The target is a recombinase family protein from Clostridium.

Target sequence: MNLTLLTTSNTSNDLAVIYTKLSFDKTKNLKTHFEDCKKCLNYTHLKLFKIYNDDSISKDTSLYSRIEFSKLINDAKMGKFSTIIVPSIDRLTRNYNEYLNLKLLLKKLNIKLIVANLYF

Starting minibinder sequence: MIEIYFLDKGQGTLILKIRSRGKEDVFEFERDPDEDIEDVRESAEAFARSLVRDLREESGEDNLEVEVYFERQ

Here is the predicted structure of the unmutated complex.
Amino acid sequence: MNLTLLTTSNTSNDLAVIYTKLSFDKTKNLKTHFEDCKKCLNYTHLKLFKIYNDDSISKDTSLYSRIEFSKLINDAKMGKFSTIIVPSIDRLTRNYNEYLNLKLLLKKLNIKLIVANLYF
Amino acid sequence: MIEIYFLDKGQGTLILKIRSRGKEDVFEFERDPDEDIEDVRESAEAFARSLVRDLREESGEDNLEVEVYFERQ
């Protein structure tokens, strides 16, 4: 059995990560955001590889200069997972052009983005 | 026509809904620690303006009509 093939095809395709950014209510962030993202894991039958949580960051901090998000992107480029789960898009960015550029990058990397709190 | 809804969900969370040609996109904006609710609204409005610009370009209609609604939960 080829270990490289097993690692590449089975592990990364099954693996998801959760990215969160702190909200004004830290208790709500831990409870609500994580529970919503866990529901997505259960529904999709994906396995959790890692949780990336950025805290204490200015609203002016660009997406790619965030410590935990930068680690997430590096791991994505290394093929460690296939899916990113976020509570809502605004935890990634409130800049529409940055959002579009991220979607293009994820498509290039063949990574899915799932938004856990899709209401209405 | 483009319909934009800003819904105050409470507890510092604002929902932006955008309807265009039978499709609906929903975005949640949750207040960050250093924001007030007006900062959240300004962010959601800026996001919506850029999205509307994109929708107008995609449709080829620069003057596609936009209606804006404000609701409370």

All structures and binding effects described here are computed predictions, not measurements.

Round 1. The starting design is the first template. Its strand residue Glu30 hydrogen-bonds to target Ser23 and His33, and through its backbone to Asp90, Arg91 and Arg94. How does E30Y affect recognition of the target?

Result: Predicted recognition improves, and E30Y enters the template. Tyr30 keeps the backbone bonds and trades the others for packing on target Ser88 and a hydrogen bond to Asn117, probably a better fit for a long ring with a polar tip.

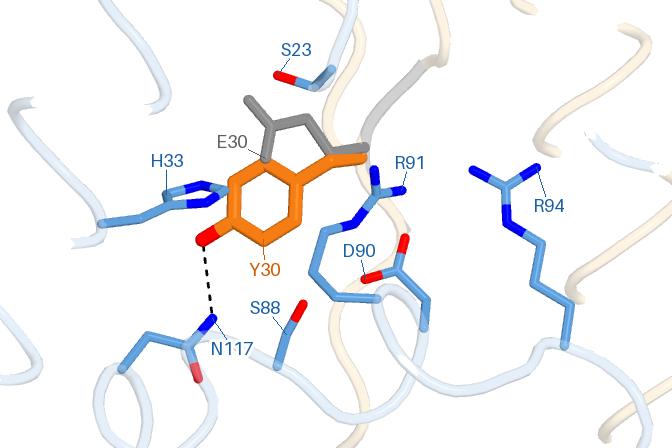
E30Y near target Ser23, His33, Ser88 and Asn117, with the old side chain gray, the new one orange and target residues blue. The close-ups each come from a single predicted structure, whose polar contacts are dashed; a bond that most other predictions lack is treated as absent in the text.

Round 2. Binder Glu28 hydrogen-bonds to target Asn117, while on the binder's helix Ser43 grazes target Arg94 and Leu51 rests on Tyr96. Tighter or looser binding after E28P, S43D and L51F?

Result: Looser, as modelled. Asp43 forms a salt bridge with Arg94 and Phe51 stays on Tyr96, but Pro28 leaves Asn117 for target Ser88 and Leu118. Proline may disturb the strand, though no edit is isolated.

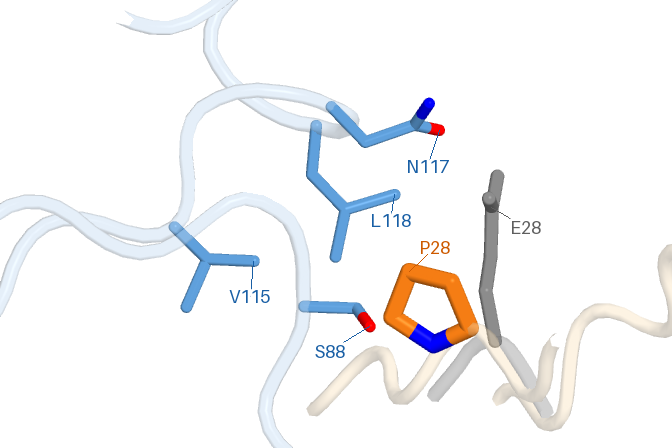
E28P beside target Ser88, Asn117 and Leu118.

Round 3. Binder Val26 touches target Leu118, Arg31 shares a backbone hydrogen bond with target Phe24, and Asp32 pairs with target Lys21 and Arg91. What is the binding outcome of V26I, R31L and D32R?

Result: A large predicted reduction, with no reliable placement of the binder. Arg32 brings positive charge to two positive partners, making it a plausible but unproven cause.

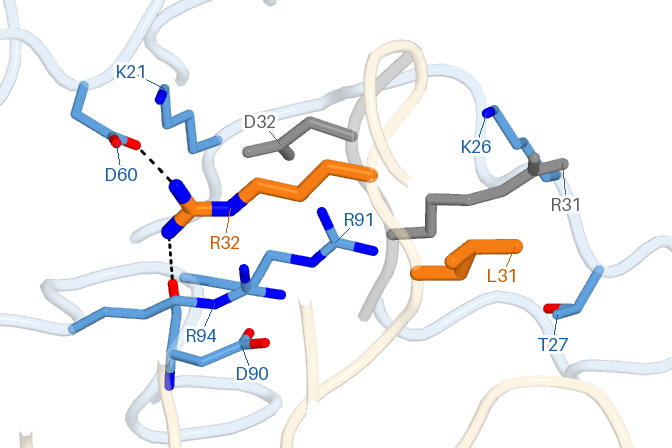
D32R and R31L near target Lys21, Arg91 and Arg94.

Round 4. Glu35, in the binder's loop, lies against target Lys59 and forms a salt bridge with Arg94. Does E35A compromise binding relative to the template?

Result: Yes, severely in the prediction, and the binder's position becomes uncertain. Alanine presumably lacks the charge and reach to hold Arg94.

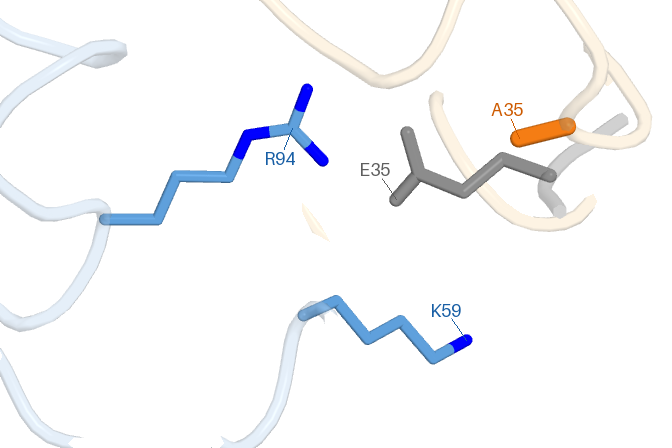
E35A overlaid on the template's pose, with target Lys59 and Arg94.

Round 5. Binder Asp32 forms salt bridges with target Lys21 and Arg91. Would the binder bind better or worse after D32W?

Result: Far worse, by prediction. Trp32 lies against target Lys21, Lys59 and Arg91, but bulk apparently cannot replace negative charge in this basic patch.

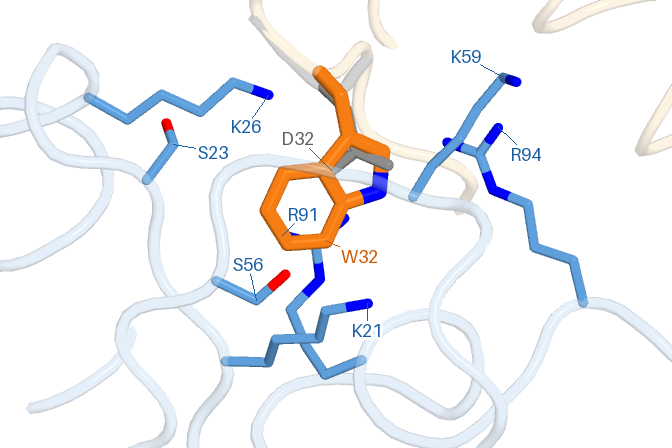
D32W among target Lys21, Lys59 and Arg91.

Round 6. Binder Glu35 touches target Lys59 and pairs with Arg94. Does E35Q weaken the interaction?

Result: Yes, the modelled interaction weakens greatly, and no dependable pose emerges. Glutamine keeps glutamate's size, so the missing charge is the likely cause.

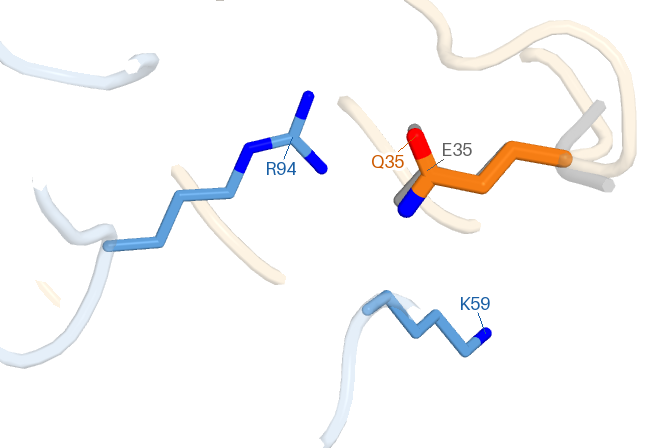
E35Q overlaid on the template's pose, with target Lys59 and Arg94.

Round 7. Binder Glu28 packs against target Asn117 and hydrogen-bonds to it. What does E28H do to recognition?

Result: Predicted recognition improves, and E28H joins the template. His28 makes the same contacts, so they do not explain the gain.

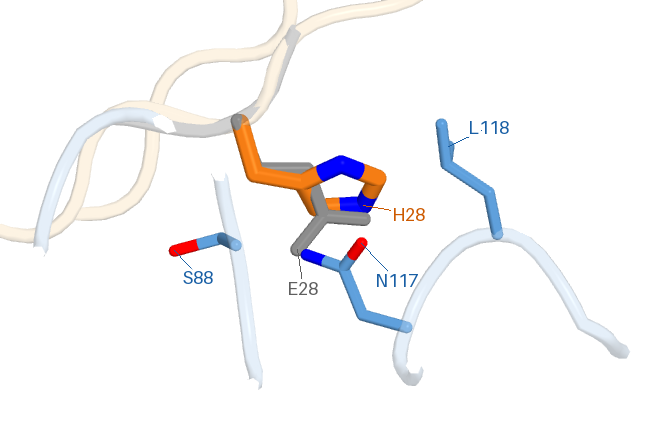
E28H beside target Ser88, Asn117 and Leu118.

Round 8. Binder Arg31 now only brushes target Ser23, Asp25 and Arg94. Tighter or looser after R31L?

Result: Neither, really, in the prediction, and the template stands. Leu31 makes no lasting contact, and the binder's His28 hydrogen bond to target Asn117 and Asp32 salt bridge to target Lys21 both lapse. All of these seem dispensable.

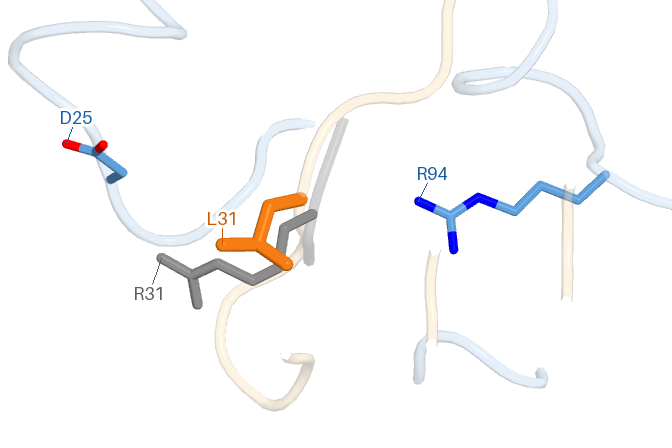
R31L near target Asp25 and Arg94.

Round 9. Binder Arg31 still skims target Ser23, Asp25 and Arg94. What is the binding outcome of R31N?

Result: No meaningful predicted shift, and the edit is not kept. Asn31 only grazes Arg94, suggesting again that this side chain contributes little.

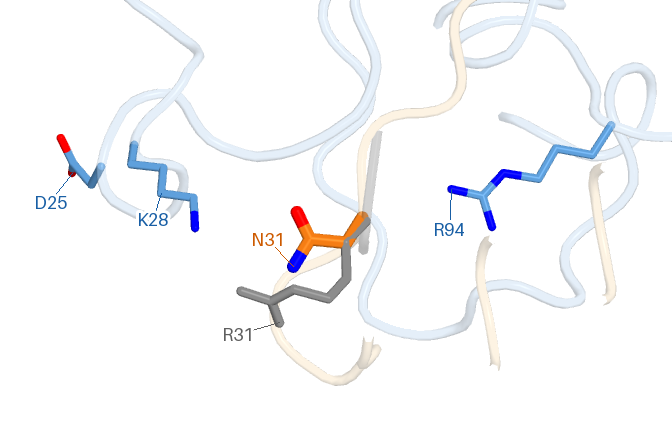
R31N near target Asp25, Lys28 and Arg94.

Round 10. Binder Arg31 has only those light contacts, while Ser50 and Leu51 rest on target Tyr96. Do R31A, S50A and L51H compromise binding?

Result: No, they are a predicted improvement, and all three enter the template. Ala31 grazes target Arg94, and Ala50 and His51 stay on Tyr96. Binder Pro33 gains target Lys26 and binder Phe47 gains target Tyr99, while the two bonds lost in round 8 lapse again. The binder may sit more snugly, but no single edit can take credit.

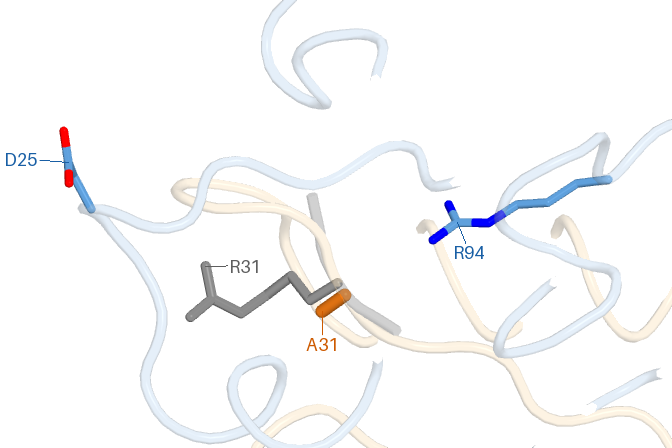
R31A near target Asp25 and Arg94.

Round 11. Binder Glu35 retains its salt bridge with target Arg94. Better or worse binding after E35H?

Result: Far worse, as computed, with no trustworthy pose. Like alanine and glutamine, histidine lacks the negative charge this position appears to need.

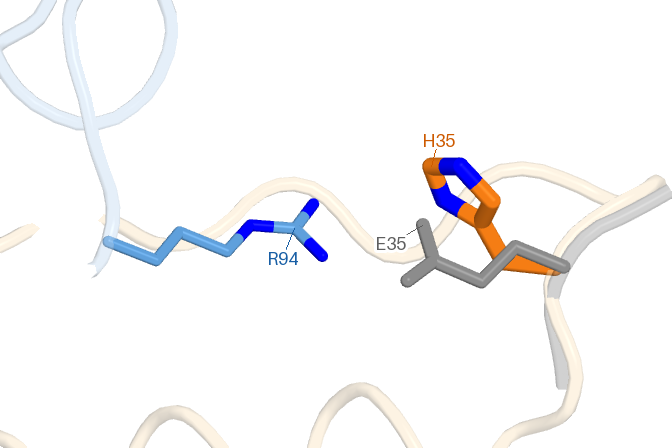
E35H overlaid on the template's pose, with target Arg94.

Round 12. Glu65, in a binder loop, has no lasting contact with the target. Does E65P weaken the interaction?

Result: Yes, the predicted interaction weakens. Pro65 is also out of contact, and binder Val40 newly touches target Arg94. The contacts offer no explanation, though proline might strain the fold.

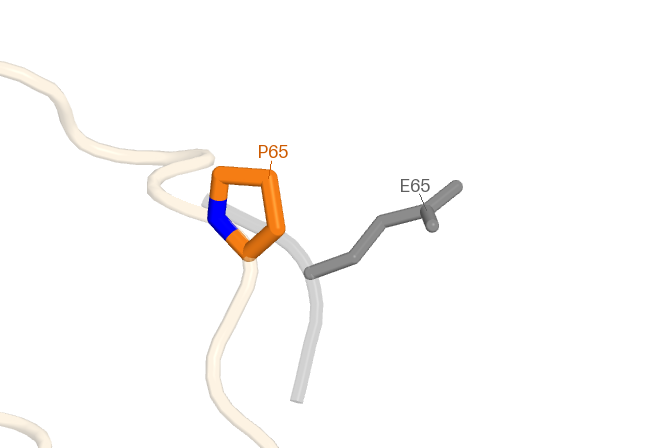
E65P with the old binder overlaid on the new pose and no target residue close enough to draw.

Round 13. Binder Tyr30 packs against target His33 and Ser88, hydrogen-bonds to Asn117, and makes backbone bonds to Asp90, Arg91 and Arg94. How does Y30F affect recognition?

Result: Predicted recognition suffers badly. Phe30 keeps the packing and backbone bonds but loses the bond to Asn117. Only a hydroxyl is removed, so that bond probably matters greatly.

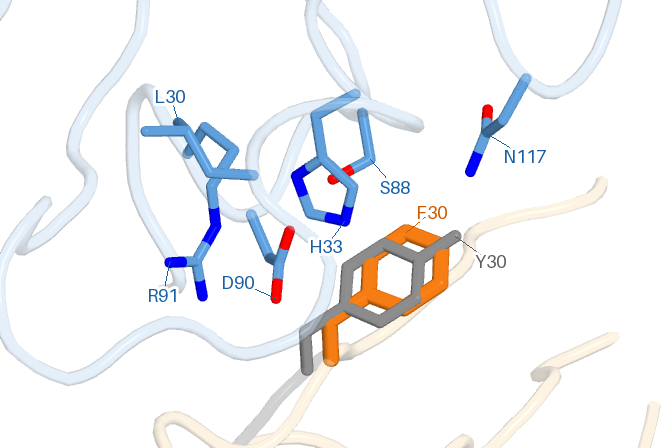
Y30F among target His33, Ser88 and Asn117.

Round 14. On the binder's helix, Glu42 has no regular partner, Ser43 touches target Arg94, and Asp54 hydrogen-bonds to target Tyr96. Tighter or looser after E42R, S43D and D54Q?

Result: Looser, in the model. Arg42 stays unengaged, and Asp43 pairs with target Lys59 and Arg94. Gln54 touches target Tyr96 and Leu100 without the hydrogen bond, and binder Phe47 loses target Asn95. These losses may outweigh the new salt bridges.

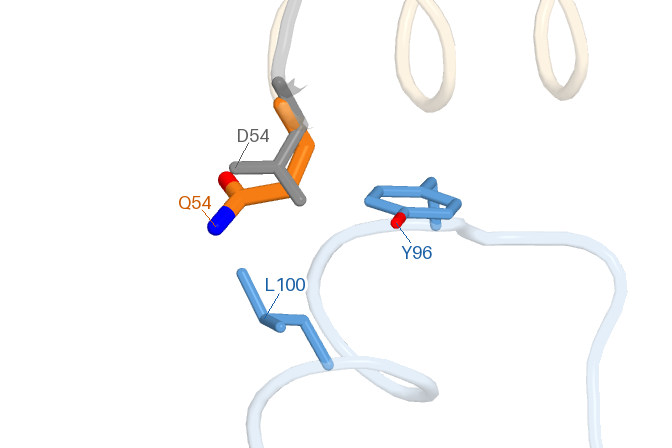
D54Q beside target Tyr96 and Leu100.

Round 15. Binder Phe27 packs against target Ile89 and Tyr99, Phe29 against Asp90 and Arg94, and Ala50 against Tyr96. What is the binding outcome of F27R, F29V and A50V?

Result: A steep predicted reduction, leaving the pose unresolved. Removing two aromatic rings probably strips away central packing, although Val50 could contribute too.

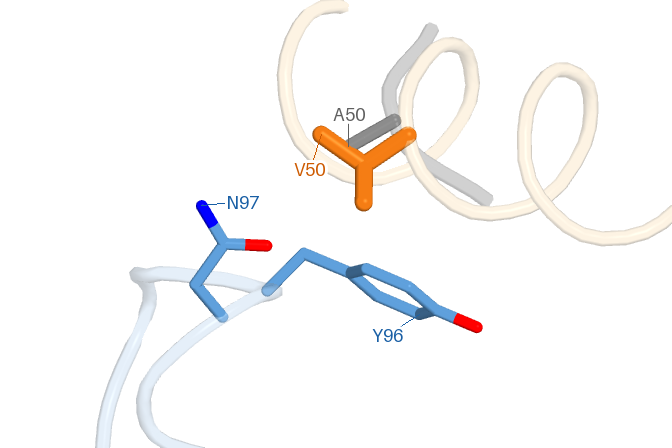
A50V overlaid on the template's pose, with target Tyr96 and Asn97.

Round 16. Binder Tyr30 contacts target His33, Ser88 and Asn117, Ala31 brushes target Arg94, and Ala50 touches target Tyr96. Do Y30M, A31Y and A50L compromise binding?

Result: Yes, heavily in the prediction, and the binder cannot be placed reliably. Methionine lacks the hydroxyl implicated in round 13, but the two bulkier replacements may share the blame.

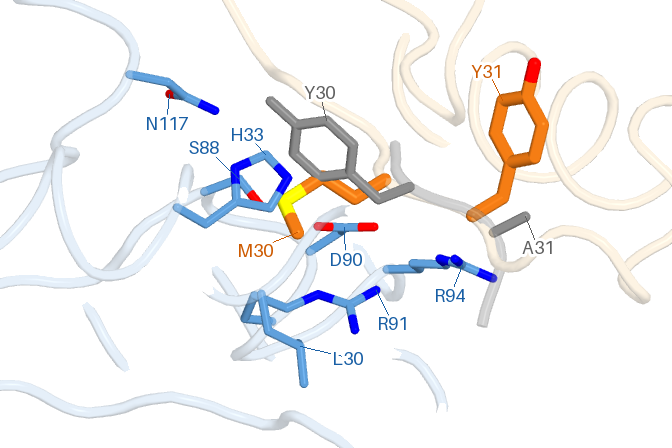
Y30M and A31Y near target His33, Ser88, Arg94 and Asn117.

Round 17. Binder Phe29 lies against target Asp90 and Arg94. Better or worse binding after F29L?

Result: Worse, the model suggests. Leu29 keeps both partners, but binder Phe47 loses target Tyr99. The larger, flat ring may help support neighbouring packing.

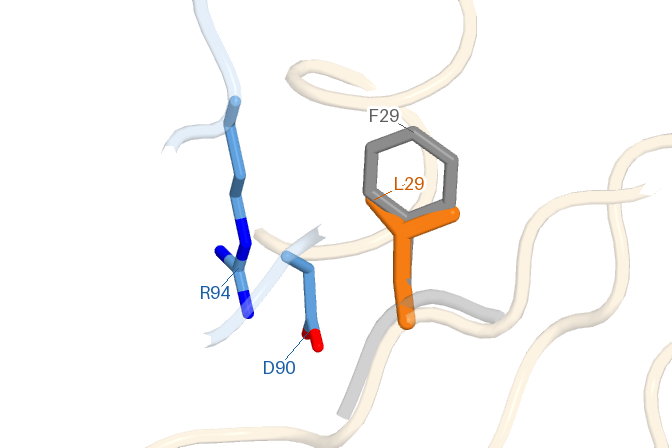
F29L beside target Asp90 and Arg94.

Round 18. Tyr5, on the binder's first strand, makes no consistent target contact. Does Y5E weaken the interaction?

Result: Yes, it is predicted to. Glu5 makes none either, so the contacts give no reason; glutamate may suit the sheet less well.

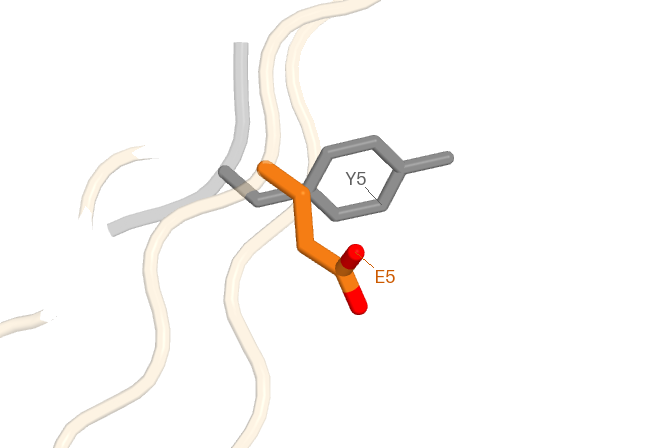
Y5E, with no target residue close enough to draw.

Round 19. Asp39, on the binder's helix, has no stable target partner in this template. What does D39E do to recognition?

Result: Predicted recognition suffers. Glu39 also lacks a partner, and although binder Val40 now touches target Arg94, the contacts leave the decline unexplained.

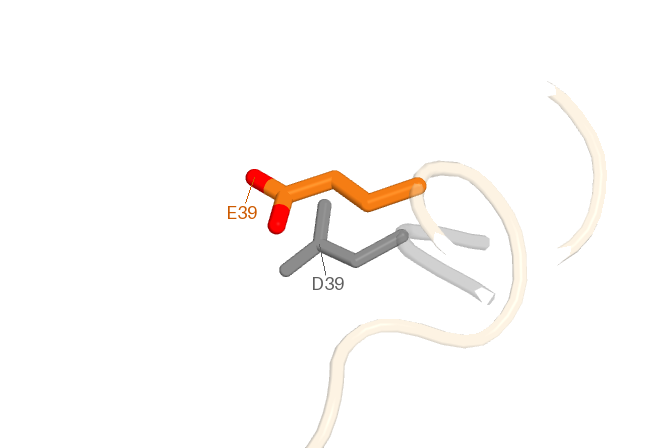
D39E, with no target residue close enough to draw.

The best design is the round 10 template, carrying E28H, E30Y, R31A, S50A and L51H. It is predicted to bind far better than the start, with a confidently modelled interface.

Final sequence: MIEIYFLDKGQGTLILKIRSRGKEDVFHFYADPDEDIEDVRESAEAFARAHVRDLREESGEDNLEVEVYFERQ

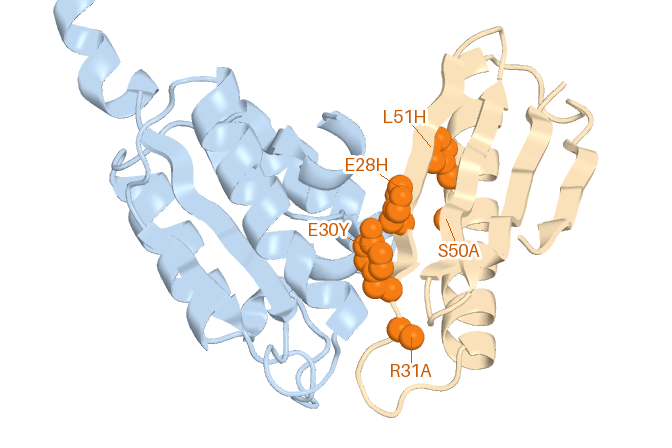
The final complex, with the target pale blue, the binder pale orange and side chains that differ from the start as orange spheres.

Against this target, the predictions favor a binder strand with tyrosine at 30, its backbone bonded to target Asp90, Arg91 and Arg94 and its hydroxyl reaching Asn117. Beside it they favor histidine at 28 and phenylalanine at 29, with Phe27 covering target Ile89 and Tyr99. The binder's loop needs negative charge, with Asp32 facing target Arg91 and Glu35 facing Arg94, while position 31 tolerates several side chains. On the binder's helix, Phe47, Ala50, His51 and Asp54 gather around target Tyr96, though none is tested alone.

The predictions argue against neutralising position 32 or 35, removing Tyr30's hydroxyl or shrinking Phe29. Added salt bridges at 43 do not rescue either set of edits containing them, and positions without steady target contact, such as 5, 39 and 65, should not be assumed free to change.